Mutating a nanobody against an SRP54 helical bundle domain

The target is the signal recognition particle SRP54 helical bundle domain-containing protein from unclassified Candidatus Omnitrophota.

Target sequence: MGEVTIDFLREKLKLFLRESEVEEVLNKVISSAGLAKKESYSGEEVGKIVEAMIAEGSFVEFVGRNIRARLLLEK

Starting nanobody, numbered sequentially along the chain: QVQLVESGGGSVQPGESLRLSCQASGRDFIIAIMAWYRQAPGKQRELVARINYAGNTEYGDSAWGRFTISRDNTRNTVYLQMTSLNVEDTAVYYCNGLVLLLTPGYELRYYWGRGTQVTVSS

Here is the predicted structure of the unmutated complex.
């Protein structure tokens, strides 16, 4: 299972970001991944989003790396 | 791998203030969420306050605007400033952290401190 919802991504970002910044950052990384905003993303799409998070740097990078590690554990 | 240690507990009279501290120690971690819980004798453990890395706070009903949570990310320390204490605030106060472990693989884990006793009595 590599599929994740947009709410899952949102909740991960909320660990580190101000509530007011979460949607802005989420929109940025989804756009940078070349994707439309939707309710859920496939494992391949999530991989692109994670790459965009890692490229963003700072705490967004750490969120991306956490998500990538979880996807590897879930096969 | 990460240890949380509370301090600042003690005995005070009604109306007085205390400041609790919780310091995290270890290697290669970042604390996403810090929280204070409390447990009075014969009661369930309850949320007092929590704070995310960026400073967003949430308070439990028991705090009633009397308690303030804050954090110092450079010292990996969270504080609970308690004012206008009353007898019903007597409890063991526990620090809780949702911690991102940078090694080996960016895992999120919960850690608990051992607790610090706060006693409010005449």
């Amino acid at each position: 299972m590599g599929e994740v919802t947009i709410d899952f991504l949102r909740e991960k970002l909320k660990l580190f970001l101000r509530e007011s910044e979460v949607e802005e950052v989420l929109n940025k990384v989804i756009s940078s991944a070349g994707l439309a905003k939707k309710e859920s993303y496939s494992g391949e799409e999530v991989g692109k989003i994670v790459e965009a998070m890692i490229a963003e740097g700072s705490f967004v990078e750490f969120v991306g790396r956490n998500i990538r590690a979880r996807l590897l554990l879930e096969k | 791998q990460v240890q949380l240690v509370e301090s600042g507990g003690g005995s005070v009279q009604p109306g007085e203030s205390l400041r609790l501290s919780c310091q995290a120690s270890g290697r290669d971690f970042i604390i996403a969420i810090m929280a204070w819980y409390r447990q009075a004798p014969g009661k369930q453990r309850e949320l007092v306050a929590r704070i995310n890395y960026a400073g967003n706070t949430e308070y439990g009903d028991s705090a009633w605007g009397r308690f303030t949570i804050s954090r110092d990310n450079t010292r990996n320390t969270v504080y609970l400033q308690m004012t206008s204490l009353n007898v019903e605030d007597t409890a063991v106060y526990y620090c809780n952290g949702l911690v991102l472990l940078l090694t080996p693989g960016y895992e999120l884990r919960y850690y608990w401190g051992r607790g610090t006793q706060v006693t409010v009595s005449s």

Every structure here is a computed model, and every binding outcome is a prediction rather than a measurement.

1. Q: What happens when the starting nanobody takes Ile30Tyr, Asn52Asp, Leu98Asn and Leu108Gly? A: The variant ranks far lower, and the model cannot place it confidently. Originally, Ile30 packs against target Phe59 and Phe62, both leucines lean on target Leu15, and Asn52 hydrogen-bonds to the target backbone at Lys14 and Leu17. Stripping away hydrophobic surface may hurt, as may aspartate's inability to donate a hydrogen bond. The starting design stays.

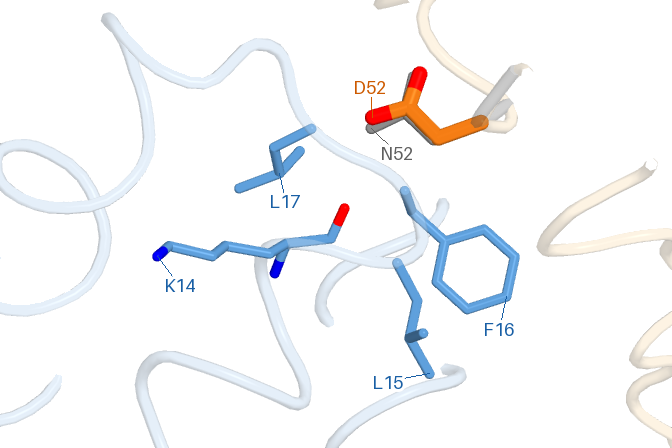
Asn52Asp, laid onto the earlier design's pose, near target Lys14, Leu15, Phe16 and Leu17, with the old side chain gray, the new one orange and target residues blue. Each close-up shows one of several predicted models, with close polar atoms joined by dashes; the discussion ignores those that don't recur across predictions.

2. Q: How do Tyr106Leu and Glu107Met fare in CDR3? A: They score below the start. Tyr106 lies against target Phe62, Arg65 and Asn66. Leucine keeps the backbone hydrogen bond to Asn66 but packs only on Arg65, while residue 107 merely grazes Asn66 either way. Losing the ring's broad contact is the likelier cost.

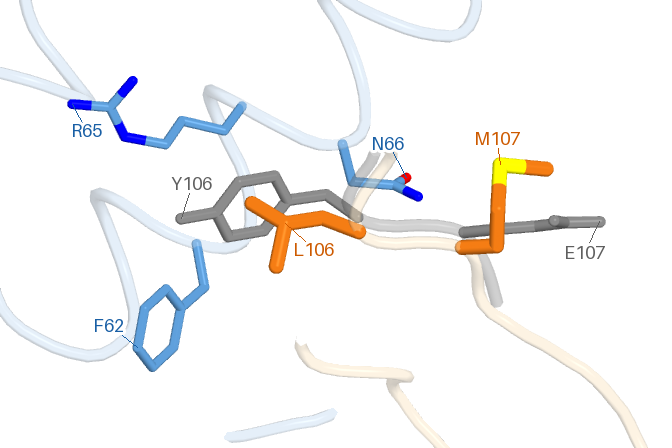
Tyr106Leu and Glu107Met beside target Phe62, Arg65 and Asn66.

3. Q: What about Ile33Val with Gly105Leu? A: This pair is predicted to bind better and becomes the best design so far. Shortening residue 33 in CDR1 loosens its contact with target Leu15. In CDR3, Gly105 only skims target Ala69, whereas leucine brushes Arg65, Asn66, Ala69 and Leu73. Extra nonpolar cover on that helix may help, though such light contacts explain little.

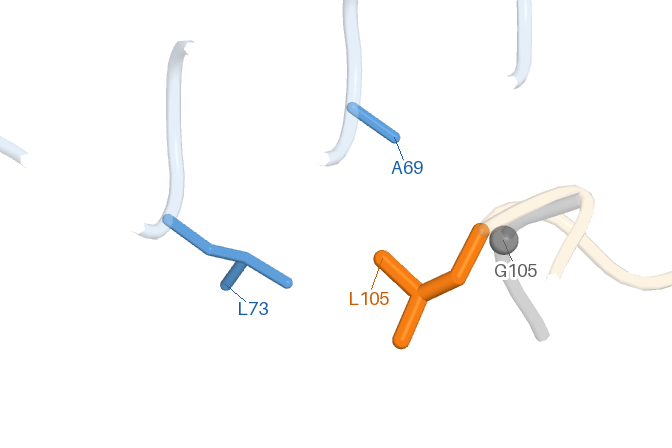
Gly105Leu beside target Ala69 and Leu73.

4. Q: How does the new best design respond to Ile30Arg, Asn52Thr, Tyr53Arg and Leu100Tyr? A: It becomes far less likely to bind, by the model, and no reliable pose emerges. Ile30, Tyr53 and Leu100 normally share the job of covering target Phe16, Phe59 and Phe62. Charged arginines are probably poor substitutes on that oily patch, and threonine may not reach Asn52's backbone partners.

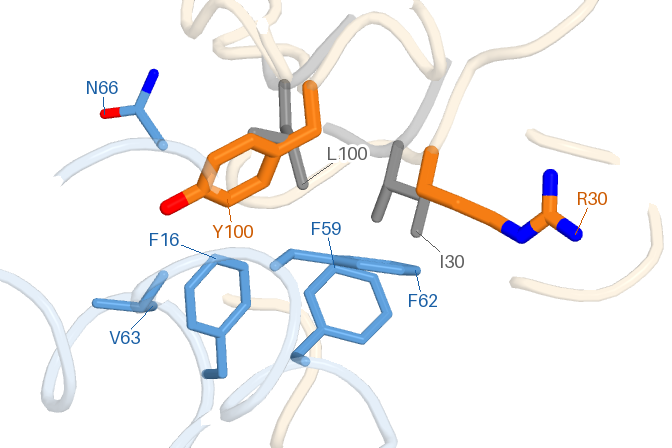
Leu100Tyr and Ile30Arg with target Phe16, Phe59, Phe62, Val63 and Asn66.

5. Q: What do Ile30Leu and Leu108His do? A: The modelled interface deteriorates sharply. Leu30 keeps isoleucine's contacts with target Phe59 and Phe62. His108 stays on target Asn66 and hydrogen-bonds to Lys12, but gives up leucine's packing on Lys12 and Leu15. Although binder Ala32 now reaches Leu15, the result suggests that a polar bond is a poor trade for hydrophobic contact here.

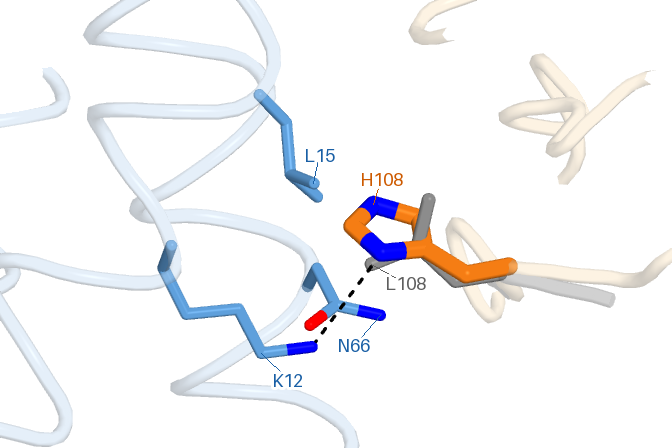
Leu108His among target Lys12, Leu15 and Asn66.

6. Q: And Ala32Tyr together with Tyr53Phe? A: The variant scores far below the best design so far, with its position on the target uncertain. Little Ala32 sits against target Phe16, where a tyrosine may not fit. Tyr53 packs on target Phe16 and Phe59 and pairs backbones with Leu15. Phenylalanine could in principle do the same, so crowding at 32 is the stronger suspect.

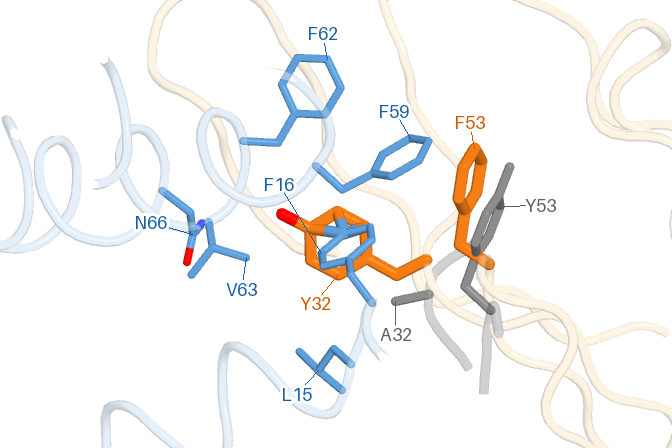
Ala32Tyr and Tyr53Phe near target Leu15, Phe16, Phe59 and Phe62.

7. Q: Where do Ala54Asn, Asn56Lys, Leu102Val and Leu108Phe lead? A: To a design that ranks lower. Asn54 takes over the hydrogen bonds that Asn52 made to the target backbone at Lys14 and Leu17, and drops alanine's packing on Arg18. Lys56 loses asparagine's faint contact with that loop, perhaps repelled by Arg18, and Val102 no longer reaches target Phe62. Phe108 adds contact with target Phe16, while on target Leu15 the binder gains Ala32 and loses Leu98. No single mutation can be blamed.

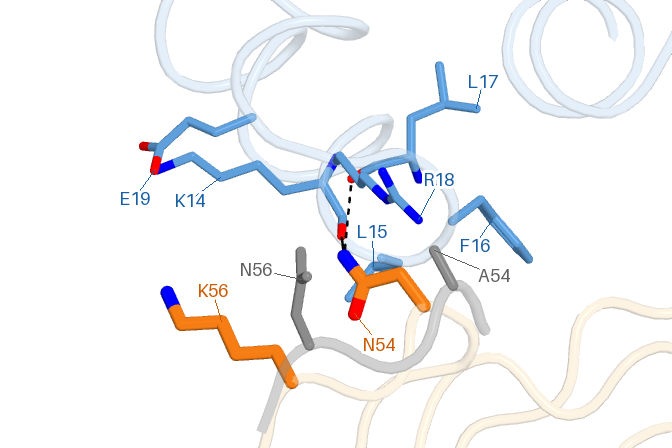
Ala54Asn and Asn56Lys along target residues Lys14 to Glu19.

8. Q: What comes of Leu105Trp and Tyr106Ser? A: Predicted binding is much worse, and the model settles on no dependable arrangement. Serine removes the ring that covers target Phe62, Arg65 and Asn66, while tryptophan adds bulk where leucine only skims the helix. Either could unseat this part of CDR3.

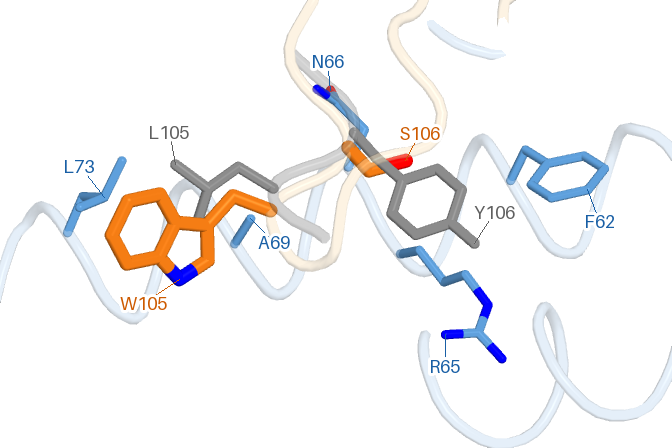
Tyr106Ser and Leu105Trp with target Phe62, Arg65, Asn66, Ala69 and Leu73.

9. Q: How does the set Ala54Val, Leu98Thr, Leu105Ile and Leu108Ile perform? A: It ranks far lower and yields no trustworthy complex. Beforehand, Ala54 nestles against target Leu17 and Arg18, and Leu98 and Leu108 both press on target Leu15. Every replacement branches right next to the backbone, which might spoil the fit or reshape the loops despite the modest changes in size.

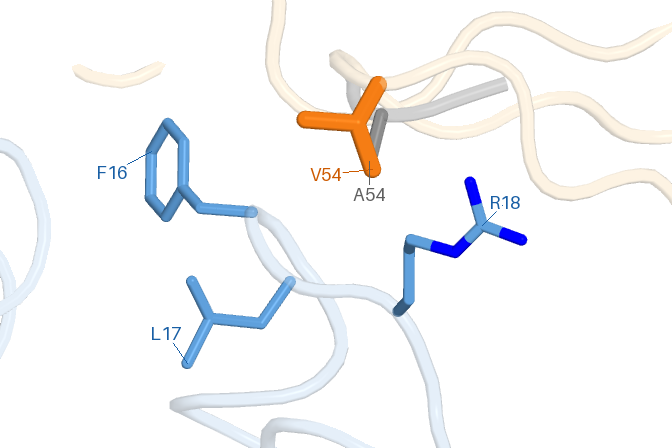
Ala54Val beside target Phe16, Leu17 and Arg18.

10. Q: What is the effect of Leu100Phe with Tyr106His? A: The modelled interface deteriorates greatly. Phe100 keeps leucine's contacts with target Phe16 and Phe62 and adds Asn66. His106 holds the backbone bond to Asn66 but packs only on Arg65, just as leucine did in variant 2. That recurring loss points toward position 106, though the larger Phe100 could also strain the fit.

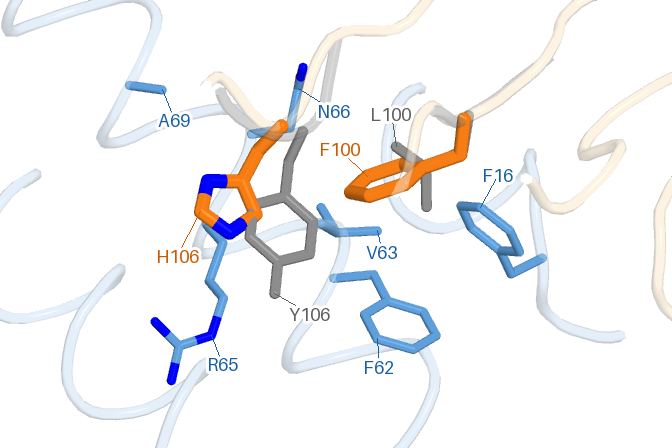
Tyr106His and Leu100Phe near target Phe16, Phe62, Arg65 and Asn66.

11. Q: What follows from Ala32Ile and Asn56Ile? A: The nanobody is far less likely to bind, by the model, which finds no convincing placement. As in variant 6, a larger residue replaces the alanine against target Phe16, hinting at tight space. Ile56 also brings an oily side chain to where asparagine grazes the charged target residues Arg18 and Glu19.

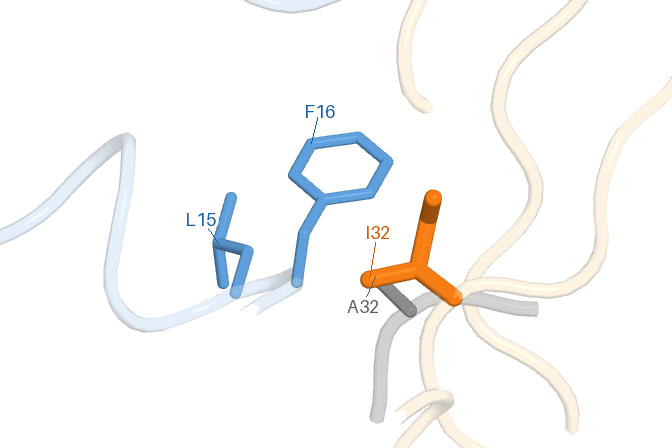
Ala32Ile next to target Leu15 and Phe16.

12. Q: How about Leu100Gly and Leu108Asn? A: This variant scores far below the best design so far and lacks a well-defined pose. Leu100 normally bridges target Phe16 and Phe62, and Leu108 rests on target Lys12, Leu15 and Asn66. With one side chain removed and the other made polar, CDR3 probably loses much of its hydrophobic grip.

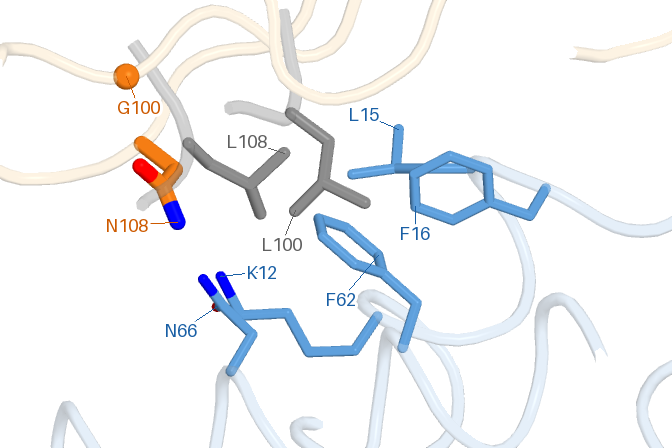
Leu100Gly and Leu108Asn with target Lys12, Leu15, Phe16, Phe62 and Asn66.

13. Q: What if Ile30Val is paired with Val33Ile? A: The two designs rank about level, so the best design so far stays. Val30 keeps target Phe59 and exchanges Phe62 for Phe16. The restored Ile33 packs more firmly on target Leu15, joined by binder Ala32. These small hydrophobic swaps seem to be tolerated, or to cancel out.

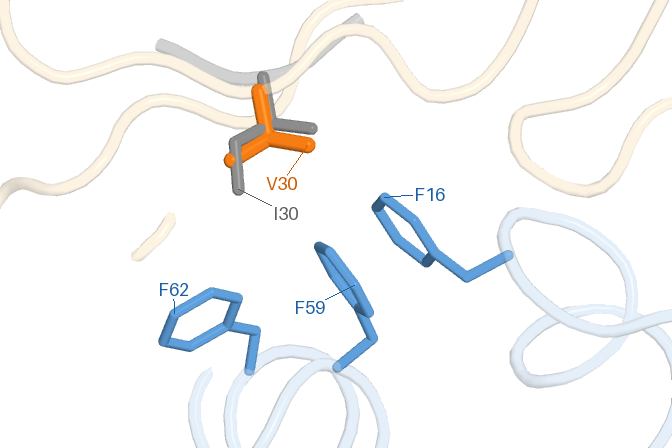
Ile30Val beside target Phe16, Phe59 and Phe62.

14. Q: And if Ile30Val comes with Val33Pro? A: The design is predicted to bind far worse. Val30 touches target Phe16, Phe59 and Phe62, and Pro33 packs on Leu15, but binder Asn52 loses its hydrogen bond to the Leu17 backbone. Only position 33 differs from variant 13, which implicates proline. Its rigid ring and missing backbone NH may disturb the support for neighboring CDR2.

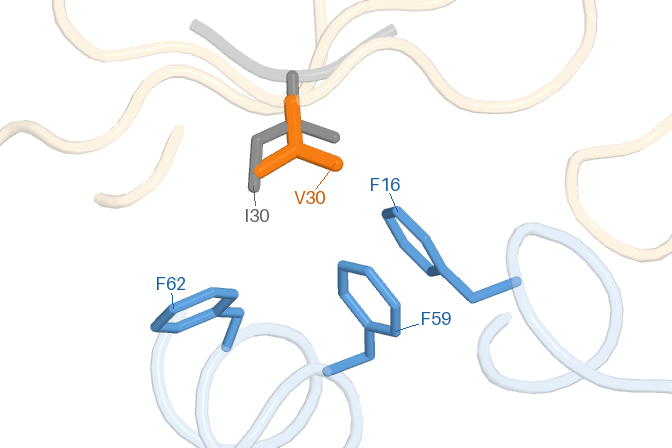
Ile30Val with target Phe16, Phe59 and Phe62.

15. Q: What do Ile31Pro and Leu108Phe bring? A: The modelled interface improves, and both are carried forward. Phe108 keeps leucine's contacts with target Leu15 and Asn66 while trading Lys12 for Phe16, a natural partner for an aromatic ring. Residue 31 has no lasting target contact before or after, though proline might stiffen CDR1. Phe108 also appeared in the lower-ranked variant 7, so it cannot take sole credit.

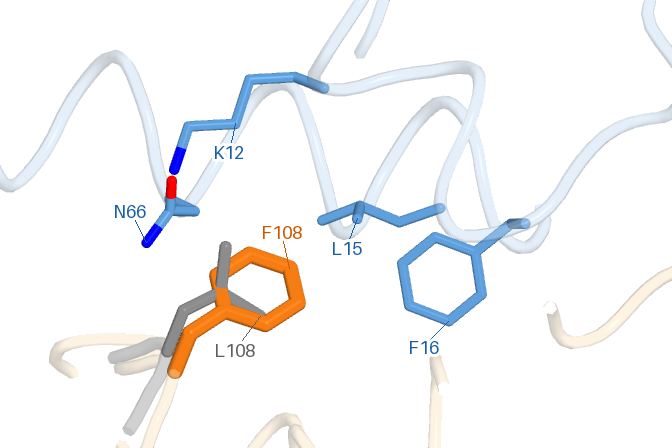
Leu108Phe among target Lys12, Leu15, Phe16 and Asn66.

16. Q: How do Leu105Gln and Tyr106Ser compare with that design? A: They rank far lower. Gln105 loses leucine's light touch on target Leu73. Ser106 keeps tyrosine's partners and even hydrogen-bonds to the backbone of target Phe62. Elsewhere, binder Ala54 gains a backbone bond to target Phe16, while Tyr53 leaves target Phe59. These contacts do not readily explain so large a drop, but the pair probably buries much less nonpolar surface.

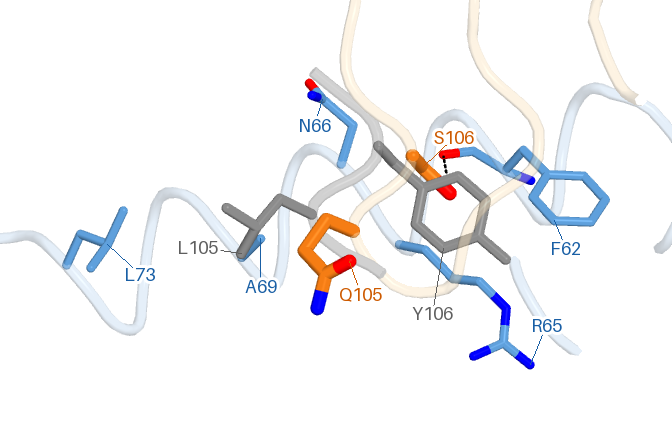
Tyr106Ser and Leu105Gln along target Phe62, Arg65, Asn66, Ala69 and Leu73.

17. Q: What happens with Asp28Asn, Asn56Asp, Glu58Asp and Tyr110Asp? A: The variant scores above the best design so far and replaces it. Where Asn56 only brushes the target loop, Asp56 packs on Arg18, forms a salt bridge with it and hydrogen-bonds to the Glu19 backbone. Positions 28, 58 and 110 make no steady target contact in either form. The charge pairing is the most plausible source of the gain, though it is never tested alone.

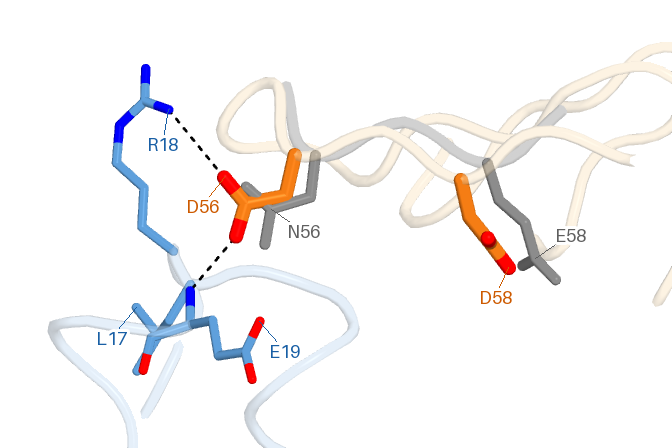
Asn56Asp and Glu58Asp near target Leu17, Arg18 and Glu19.

18. Q: How does the design take Asn52Tyr, Leu100Thr, Leu102Met and Tyr106Arg? A: It is predicted to bind much worse. Tyr52 packs on target Lys14 and Leu15 but forfeits asparagine's hydrogen bonds, Thr100 loses target Phe16, and Met102 stays on Phe62. Arg106 keeps tyrosine's contacts yet brings a positive charge close to target Arg65. Binder Ile30, Val33 and Asp56 also lose packing, suggesting that the whole interface loosens.

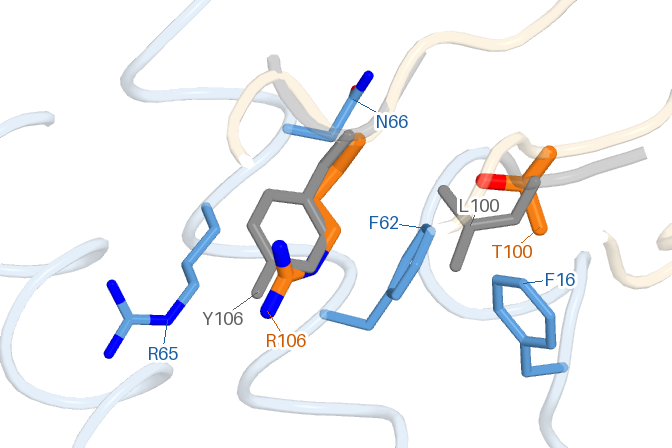
Tyr106Arg and Leu100Thr with target Phe16, Phe62, Arg65 and Asn66.

The best design overall is variant 17, which includes the mutations from variants 3 and 15. It ranks far higher than the start, with a confidently predicted interface.

Final sequence: QVQLVESGGGSVQPGESLRLSCQASGRNFIPAVMAWYRQAPGKQRELVARINYAGDTDYGDSAWGRFTISRDNTRNTVYLQMTSLNVEDTAVYYCNGLVLLLTPLYEFRDYWGRGTQVTVSS

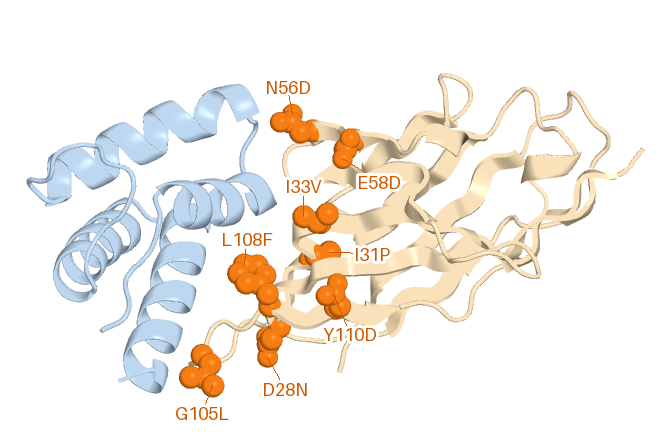
The final complex, with the target pale blue, the binder pale orange and side chains that differ from the start as orange spheres.

So what does this target want? The predictions favor hydrophobic cover for its Leu15, Phe16, Phe59 and Phe62. The nanobody supplies this with isoleucine or valine at 30 and 33, a small alanine at 32, tyrosine at 53, leucines at 98, 100 and 102, and phenylalanine at 108. Along the target helix, the favored residues are Tyr106, spanning Phe62, Arg65 and Asn66, and Leu105, reaching Leu73. At the polar edge, the models prefer Asn52 bonding to the target backbone, compact Ala54 against the loop, and negatively charged Asp56 facing target Arg18.

The predictions argue against proline at 33 and, less directly because those mutations come in groups, against bulk at 32, polar or charged residues on the hydrophobic patch, replacing Asn52 or Tyr106, and positive charge near target Arg18 or Arg65.